# Designing a minibinder for a Clostridium beta helix protein

The target is the right handed beta helix domain-containing protein from *Clostridium saccharobutylicum*.

Target sequence: MLNNCFYCTTIFLNEGIYYLDYNTEINGILITKPVNLIGINSRTLTKLNEDSTKYAITINSSNVRISNFKIDGSENFLFRDAIHFEENGGENIVIDNIEITRITRRGISFFGKNTNNCLVENCRFSYIKEQVNLLLK

Starting binder: PKVTFKVDGQKITLEKSPSRKNIIFKFPDGSTVRVEQIKPSDDPDAKQKATLSDKNGVIKEVEF

A model of the two together, with the target as the first chain:
Amino acid sequence: MLNNCFYCTTIFLNEGIYYLDYNTEINGILITKPVNLIGINSRTLTKLNEDSTKYAITINSSNVRISNFKIDGSENFLFRDAIHFEENGGENIVIDNIEITRITRRGISFFGKNTNNCLVENCRFSYIKEQVNLLLK
Amino acid sequence: PKVTFKVDGQKITLEKSPSRKNIIFKFPDGSTVRVEQIKPSDDPDAKQKATLSDKNGVIKEVEF
């Protein structure tokens, strides 16, 4: 059993649709510290407008769990990557029970320099336009 | 280089990267894909191995 962070903050994402139209920010939700980000019931992250925001969730920390929600680029495929690891996207990452759909480039892009000990569990990928669901970079 | 698996009704494409160590993908049907680094990430010849398994054992291994 992977115990990513016994003493991390847990953030619950309430049911509904969350729009990540941040205009000038490339990252939708930027994670820079240990955290568990957990959806409740039917939580969807999406966006409506062509703007600078290209990643729904950016992981730039070790000891992160994201769980139980949907990331949907909408009919115009407005996310380049659904989940993006930045340089410090690190060790002990759990991504579980996430649905990823209608993405232009990659479902998950592992761009961290020291990414290790990661578990991707019970996730579903559909309609990835460039046909690269996962990048292990 | 890319490696593609059809697993759990999904087409999963993995693209090589020399800097990643251990990543496990577990699918609802009980299948797993384990990616591990065969050579250190700072090695220009770094290689990875992807292993597809189910409850009965290893189905396929690919170095990339």
């Amino acid at each position: 059993m992977l115990n990513n962070c016994f003493y991390c903050t847990t953030i619950f994402l309430n049911e509904g649709i969350y729009y990540l139209d941040y205009n000038t920010e490339i990252n939708g939700i930027l994670i820079t510290k240990p955290v568990n980000l957990i959806g409740i019931n039917s939580r969807t992250l999406t966006k409506l407008n062509e703007d600078s925001t290209k990643y729904a969730i950016t992981i730039n920390s070790s000891n992160v769990r994201i769980s139980n929600f949907k990331i949907d680029g909408s009919e115009n495929f407005l996310f380049r990557d659904a989940i993006h690891f930045e340089e410090n996207g690190g060790e002990n990452i759990v991504i579980d029970n996430i649905e990823i759909t209608r993405i232009t480039r990659r479902g998950i892009s592992f761009f961290g320099k020291n990414t290790n000990n990661c578990l991707v569990e019970n996730c579903r990928f559909s309609y990835i336009k460039e046909q690269v669901n996962l990048l292990l970079k | 280089p890319k490696v593609t698996f059809k697993v759990d009704g999904q087409k999963i494409t993995l693209e090589k990267s020399p800097s990643r160590k251990n990543i496990i993908f577990k699918f609802p049907d009980g299948s797993t894909v384990r990616v591990e680094q065969i050579k250190p990430s700072d090695d220009p010849d770094a290689k990875q191995k992807a292993t597809l398994s189910d409850k009965n054992g290893v189905i396929k291994e690919v170095e990339f």

All structures here are modeled, so every effect on binding is a prediction rather than a measurement.

## The paired strands and the loop between them

The first design gives the binder phenylalanine in place of Ile12, phenylalanine in place of Ile24 and methionine in place of Gln48, and predicted binding goes down. On the second strand, Phe12 still rests on the target's Phe125 but exchanges Leu134 for Asn133. On the third, Phe24 only repeats isoleucine's contacts, and Met48 stays clear of the target. The added bulk seems to buy nothing, and the starting binder remains the reference.

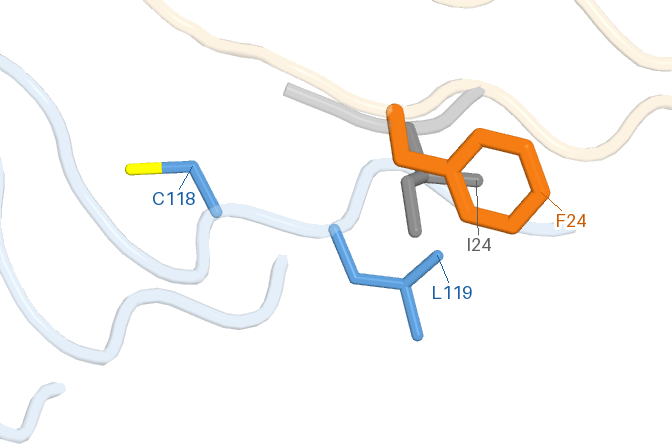
Phenylalanine in place of Ile24, with the old side chain gray, the new one orange and the target's Cys118 and Leu119 blue. These views use one predicted model apiece and draw its polar contacts as dashes; some don't hold up in repeat predictions, and the text doesn't count them.

With methionine in place of Pro1, asparagine in place of Ser19, arginine in place of Lys26 and lysine in place of Pro28, the next design is predicted to beat the reference. Asn19, in a loop, now lies against the target's Lys113, where serine bonded to the Lys137 backbone. Arg26 keeps lysine's contacts with target residues Leu119 through Asn122, Lys28 only grazes Asn122, and Met1 has no lasting contact. The credit cannot be divided, and all four edits enter the new reference.

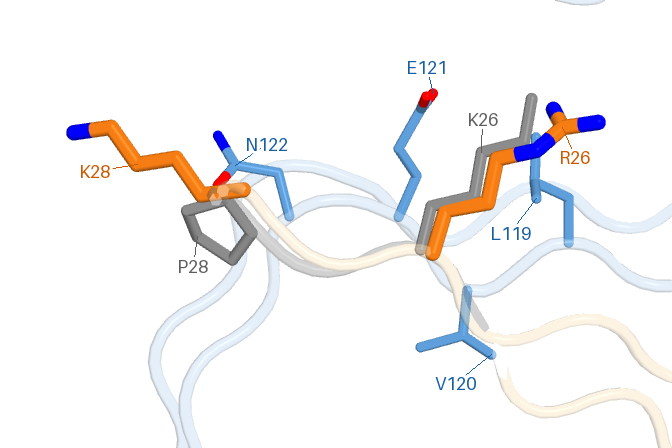
Arginine in place of Lys26 and lysine in place of Pro28, beside target residues Leu119 through Asn122.

A variant with glutamate in place of Lys2, glutamate in place of Gln10 and lysine in place of Arg26 has lower predicted affinity. Glu2 lets go of the target's Gln131. Glu10 keeps a hydrogen bond to the target's Phe125 backbone but loses Cys123, Arg124 and Leu135. Contacts at position 26 are unchanged, though that does not clear the edit.

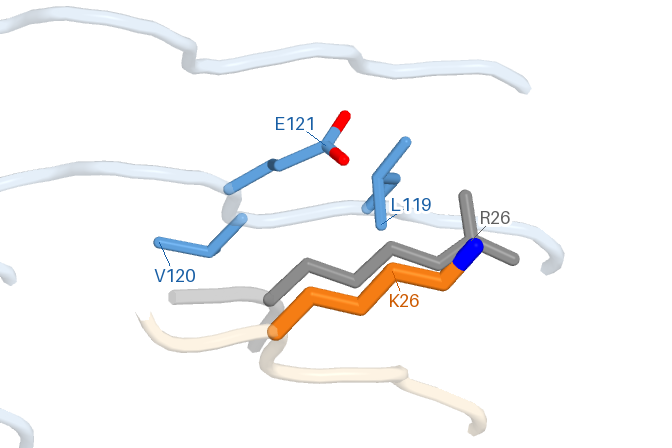
Lysine in place of Arg26, near the target's Leu119, Val120 and Glu121.

For tyrosine in place of Arg20, computed binding is lower. The ring settles against the target's Thr115, which arginine only brushed, so the contacts alone do not explain the loss.

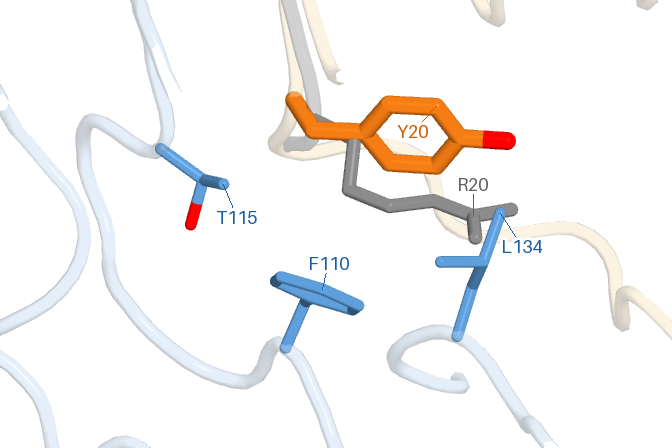
Tyrosine in place of Arg20, with the target's Phe110, Thr115 and Leu134.

If the binder takes methionine in place of Ile12, arginine in place of Glu15 and glutamate in place of Lys21, the target should find it a much looser partner. Glu15's salt bridge to the target's Arg106 becomes a meeting of like charges, and Met12 slips off Phe125. Either could outweigh Glu21's new contacts with the target's Thr115 and Asn116.

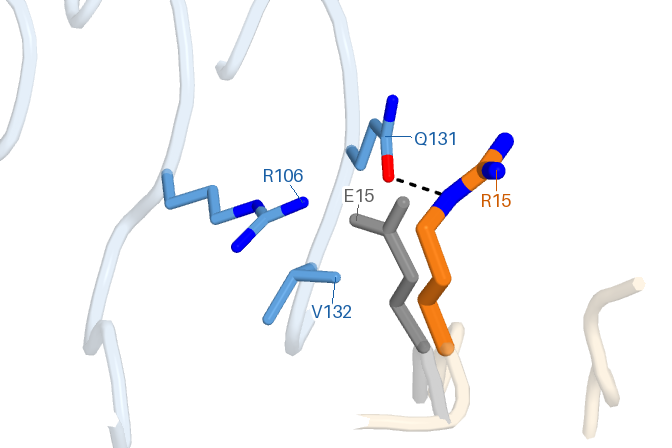
Arginine in place of Glu15, near the target's Arg106, Gln131 and Val132.

With glutamate in place of Gln10, alanine in place of Asn19, alanine in place of Lys21 and serine in place of Asn22, predicted binding falls steeply. Glu10 gains a salt bridge to the target's Arg124 but gives up the bonds to the Cys123 and Phe125 backbone. Ala19 leaves the target's Lys113, Ala21 stays marginal, and Ser22 loses a hydrogen bond to Asn116. The charge pair apparently cannot cover these losses.

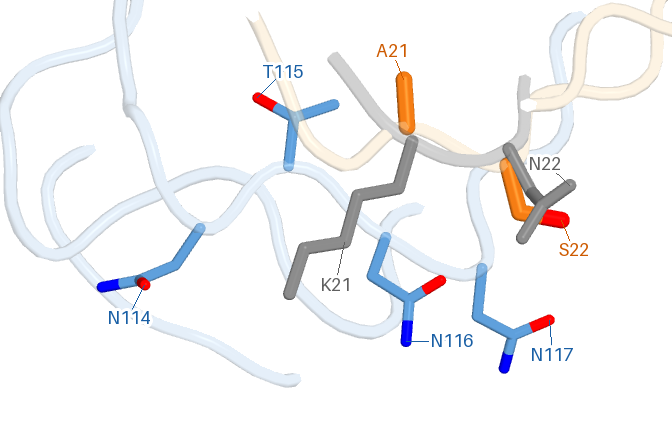
Serine in place of Asn22 and alanine in place of Lys21, along target residues Asn114 through Asn117.

Isoleucine in place of Arg20 is predicted to improve on the reference. It nestles against the target's Thr115, and its neighbors engage too: Asn19 pairs with the Thr115 backbone and Lys21 hydrogen-bonds to Asn114. Since tyrosine also reached Thr115, the advantage probably lies in a compact, branched side chain that helps seat the loop. This design becomes the reference.

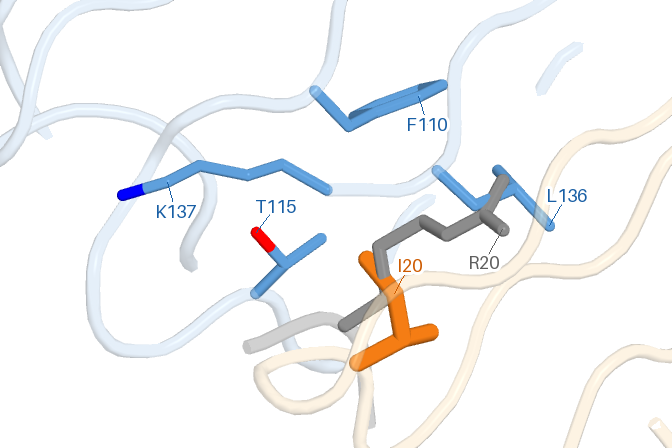
Isoleucine in place of Arg20, with the target's Phe110, Thr115, Leu136 and Lys137.

## The hydrophobic center and the periphery

The variant with lysine in place of Phe25 has far lower predicted affinity. Phenylalanine sat on the target's Val120, whereas the lysine design yields no trustworthy bound arrangement. The likely cause is a charge forced into a hydrophobic patch.

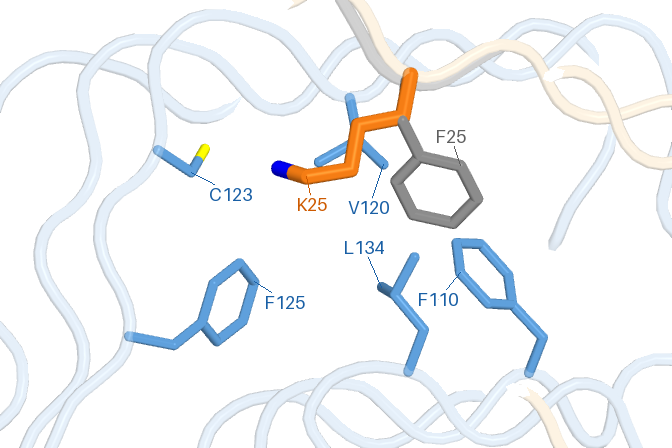
Lysine in place of Phe25, among the target's Phe110, Val120, Cys123, Phe125 and Leu134.

For glutamate in place of Lys6, isoleucine in place of Arg34 and proline in place of Lys47, modeled binding is higher. None of these positions holds the target before or after, so contacts offer no explanation. Reduced positive charge or a steadier fold might contribute. All three pass into the reference.

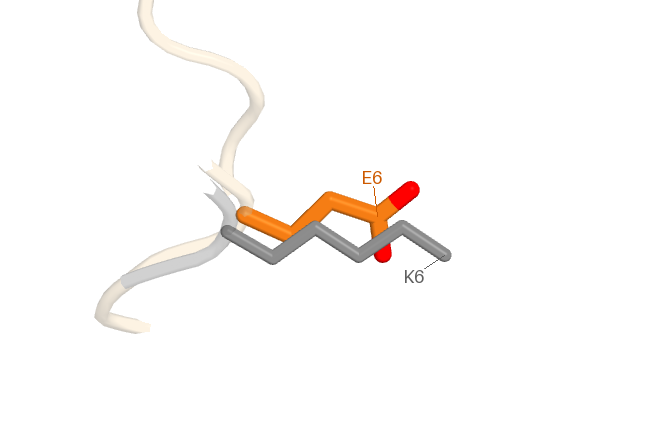
Glutamate in place of Lys6, with no target residue close enough to be drawn.

Given arginine in place of Asp8, glycine in place of Glu15 and methionine in place of Ile23, the binder is expected to be a much looser partner. Arg8 forfeits aspartate's salt bridge and backbone bond to the target's Arg124. Met23 keeps the target's Phe110 and Cys118 but loses Thr115. Gly15 trades one set of faint contacts for another, though glycine may also loosen the strand.

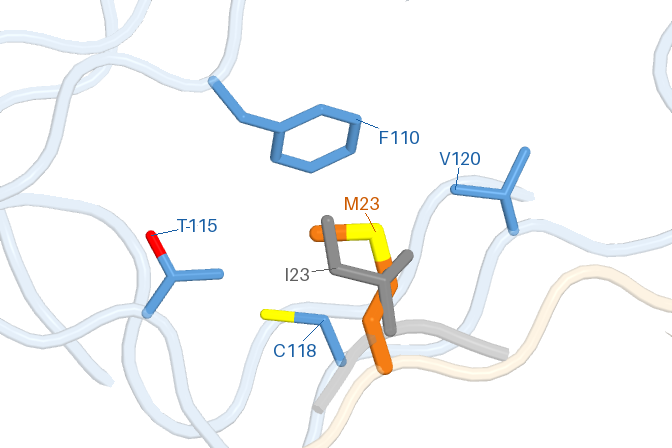
Methionine in place of Ile23, with the target's Phe110, Thr115, Cys118 and Val120.

## The loop along the target's Lys113 to Asn117

With alanine in place of Glu15, arginine in place of Ile20, valine in place of Lys21 and asparagine in place of Asp29, predicted binding drops sharply. Ala15 picks up the target's Leu135 and Leu136, and position 29 remains out of contact. In the loop, Arg20 swaps packing on the target's Thr115 for a backbone bond, and Val21 loses Asn114 and Asn116. That fits the earlier preference for isoleucine at 20.

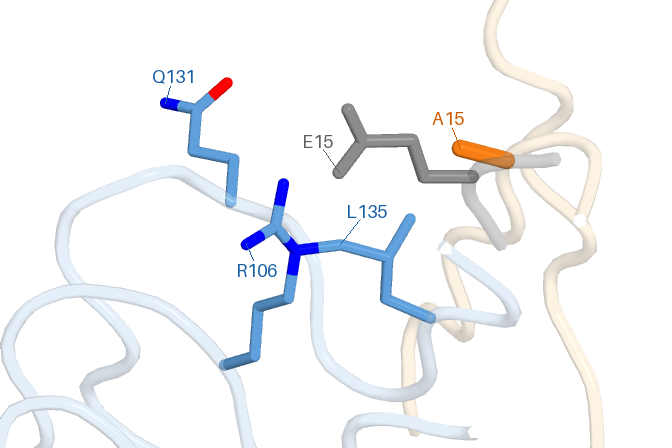
Alanine in place of Glu15, near the target's Arg106, Gln131 and Leu135.

A design with leucine in place of Pro18, tyrosine in place of Asn19, glutamine in place of Lys21 and tyrosine in place of Asn22 is predicted to trail the reference. The old contacts survive, and Gln21 even adds a hydrogen bond to the target's Asn116. The cost may instead lie in loop shape, perhaps from losing proline's rigidity.

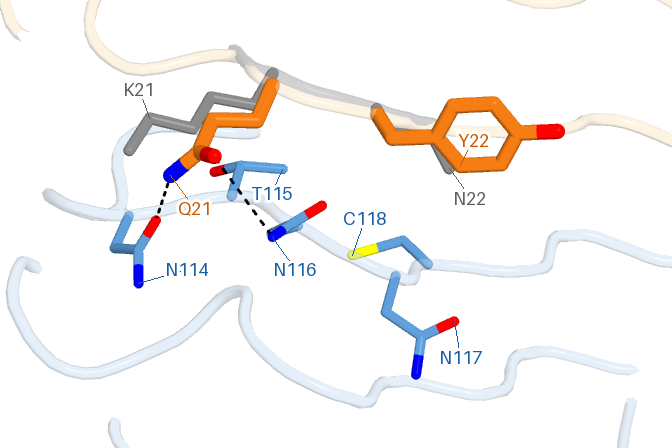
Tyrosine in place of Asn22 and glutamine in place of Lys21, along target residues Asn114 through Cys118.

Computed affinity decreases for the variant with arginine in place of Lys2, asparagine in place of Gln10, phenylalanine in place of Asn19 and alanine in place of Asn22. Arg2 leans more firmly on the target's Gln131, and Phe19 preserves asparagine's contacts. However, the shorter Asn10 misses the target's Cys123 and Arg124, and Ala22 drops the backbone bond to Cys118.

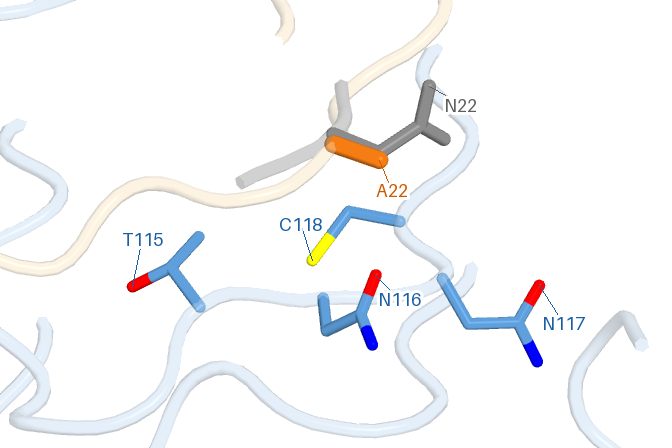
Alanine in place of Asn22, beside target residues Thr115 through Cys118.

For valine in place of Lys21, predicted binding is lower. Valine retains the target's Thr115 and Asn116 but loses the hydrogen bond to Asn114, and the binder's Ser17 releases the Phe110 backbone. This lone edit suggests that lysine's reach and polar tip are useful.

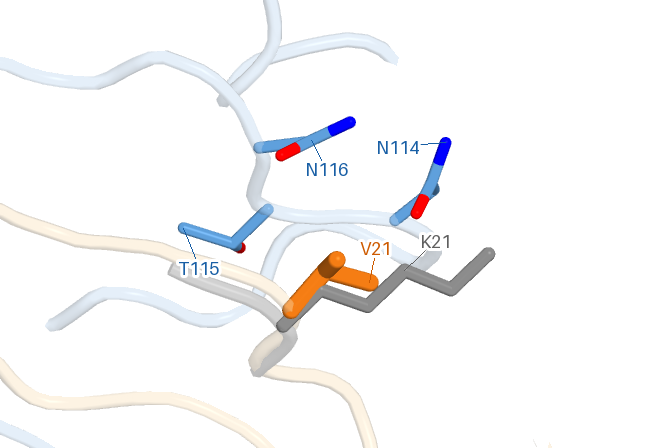
Valine in place of Lys21, with the target's Asn114, Thr115 and Asn116.

With glutamate in place of Lys2, glycine in place of Asp8 and serine in place of Asn22, the binder should hold the target about as tightly as before. Position 2 stays peripheral, and Ser22 keeps the backbone pairing. Gly8 loses the salt bridge to the target's Arg124, which is thus either dispensable or offset by new backbone bonds elsewhere. The reference is unchanged.

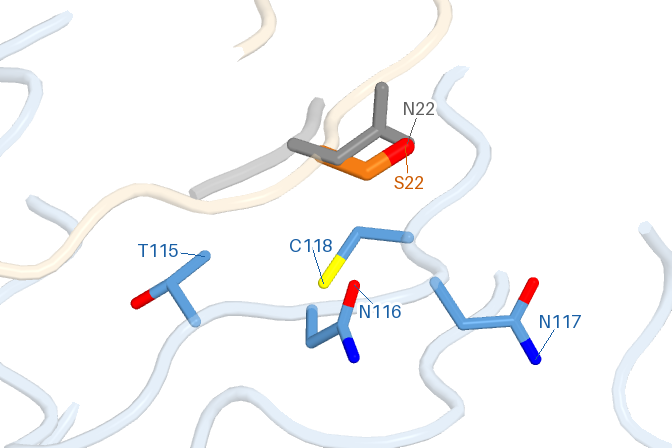
Serine in place of Asn22, beside target residues Thr115 through Cys118.

With serine in place of Gly9, asparagine in place of Ser17, valine in place of Ile20 and arginine in place of Ile24, modeled binding stays put. Ser9 gains a backbone bond to the target's Arg124, while Asn17 loses the bond to Phe110. Val20 covers the target's Thr115 as isoleucine did, and Arg24 preserves the strand pairing and the contact with Leu119. These edits are not carried forward.

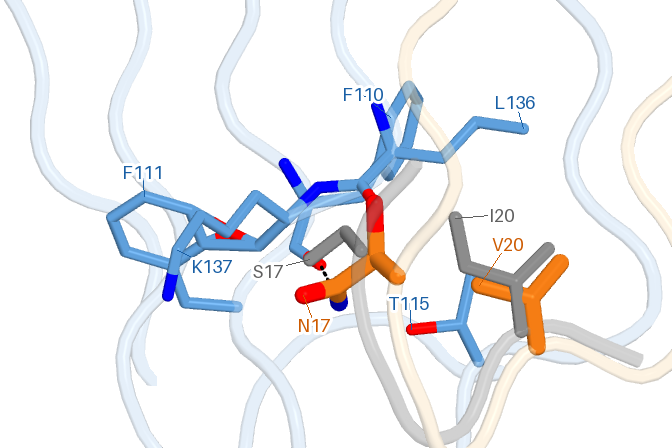
Asparagine in place of Ser17 and valine in place of Ile20, with the target's Phe110, Phe111, Thr115, Leu136 and Lys137.

## The strands beside the target's Glu121 to Phe125

Leucine in place of Phe27 is predicted to fall short of the reference. Both side chains merely skim the target's Asn122, so the ring may matter more for supporting the binder's own strand.

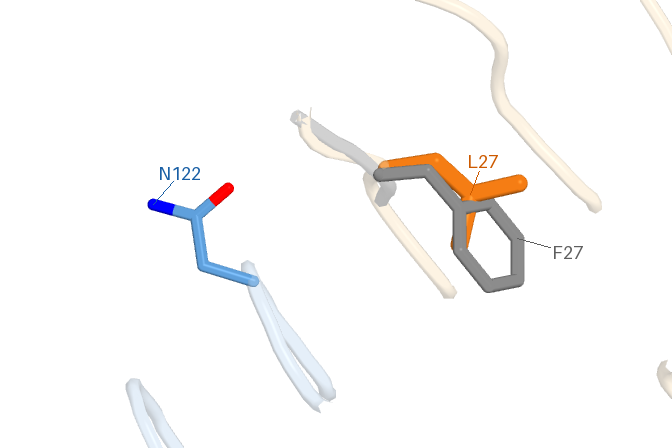
Leucine in place of Phe27, near the target's Asn122.

The variant with phenylalanine in place of Arg26 has much lower computed affinity. It still lies across the target's Leu119 and Glu121 and pairs with the Val120 and Asn122 backbone. No salt bridge is seen to break, but a flexible, positive side chain plausibly suits acidic Glu121 better than a ring does.

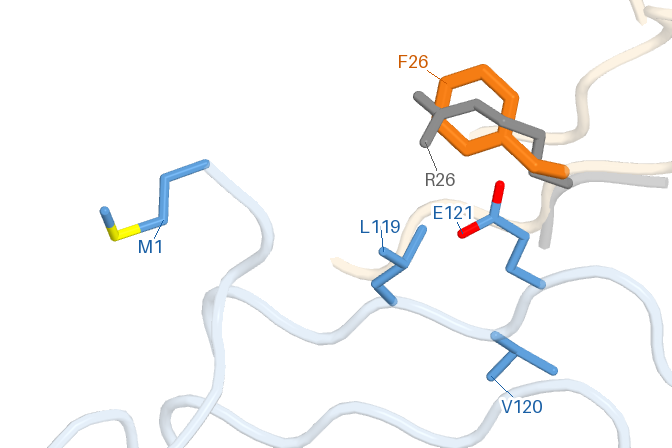
Phenylalanine in place of Arg26, with the target's Met1, Leu119, Val120 and Glu121.

For isoleucine in place of Gln10, valine in place of Ile20 and alanine in place of Phe27, predicted binding is far lower. Ile10 touches the target's Phe125 and Asn133 but has no amide to bond with the Cys123 and Phe125 backbone. Ala27 loses touch with the target, and the binder's Ile12 leaves Phe125. Val20 still meets Thr115 and was tolerated earlier, so suspicion falls on the other two edits.

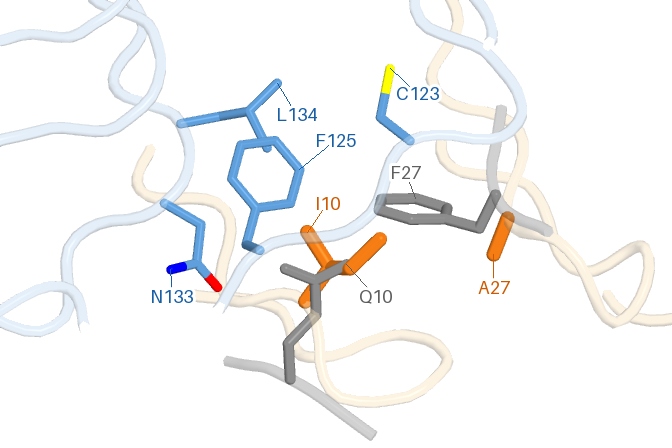
Isoleucine in place of Gln10 and alanine in place of Phe27, with the old binder laid onto the new pose beside the target's Cys123, Phe125, Asn133 and Leu134.

## What the target wants

The best design carries Met1, Glu6, Asn19, Ile20, Arg26, Lys28, Ile34 and Pro47. It is predicted to bind far better than the starting binder, with a confidently modeled interface.

Final binder: MKVTFEVDGQKITLEKSPNIKNIIFRFKDGSTVIVEQIKPSDDPDAPQKATLSDKNGVIKEVEF

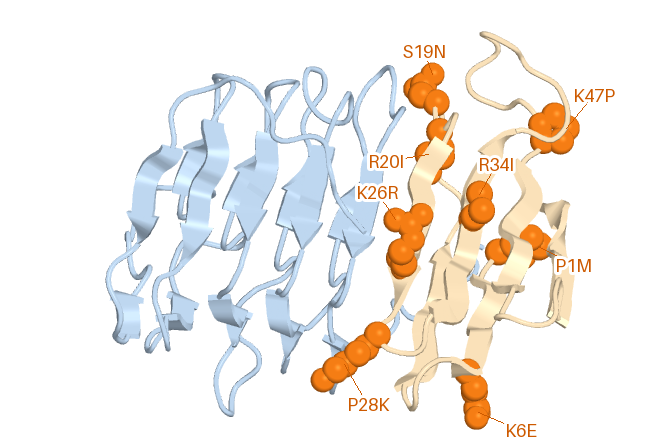
The whole final complex, with the target pale blue, the binder pale orange and the side chains that differ from the start as orange spheres.

The predictions favor a binder whose residues 22 to 26 pair by backbone with the target from Thr115 to Asn122. Hydrophobic Ile23 and Phe25 support that pairing against the target's Phe110, Cys118 and Val120, with Arg26 beside Glu121 and Phe27 at the edge. The preceding loop does best with a compact, branched residue at 20, against the target's Thr115, and lysine at 21, reaching Asn114.

On the neighboring strand, the models favor Gln10 for bonding to the target's Cys123 and Phe125 backbone, and Ile12 for resting on Phe125, although neither was edited alone. Positions 22 and 24 appear more forgiving, accepting serine and arginine respectively. The clearest things to avoid are lysine at 25 and phenylalanine at 26, followed by tyrosine or arginine at 20, valine at 21 and leucine at 27.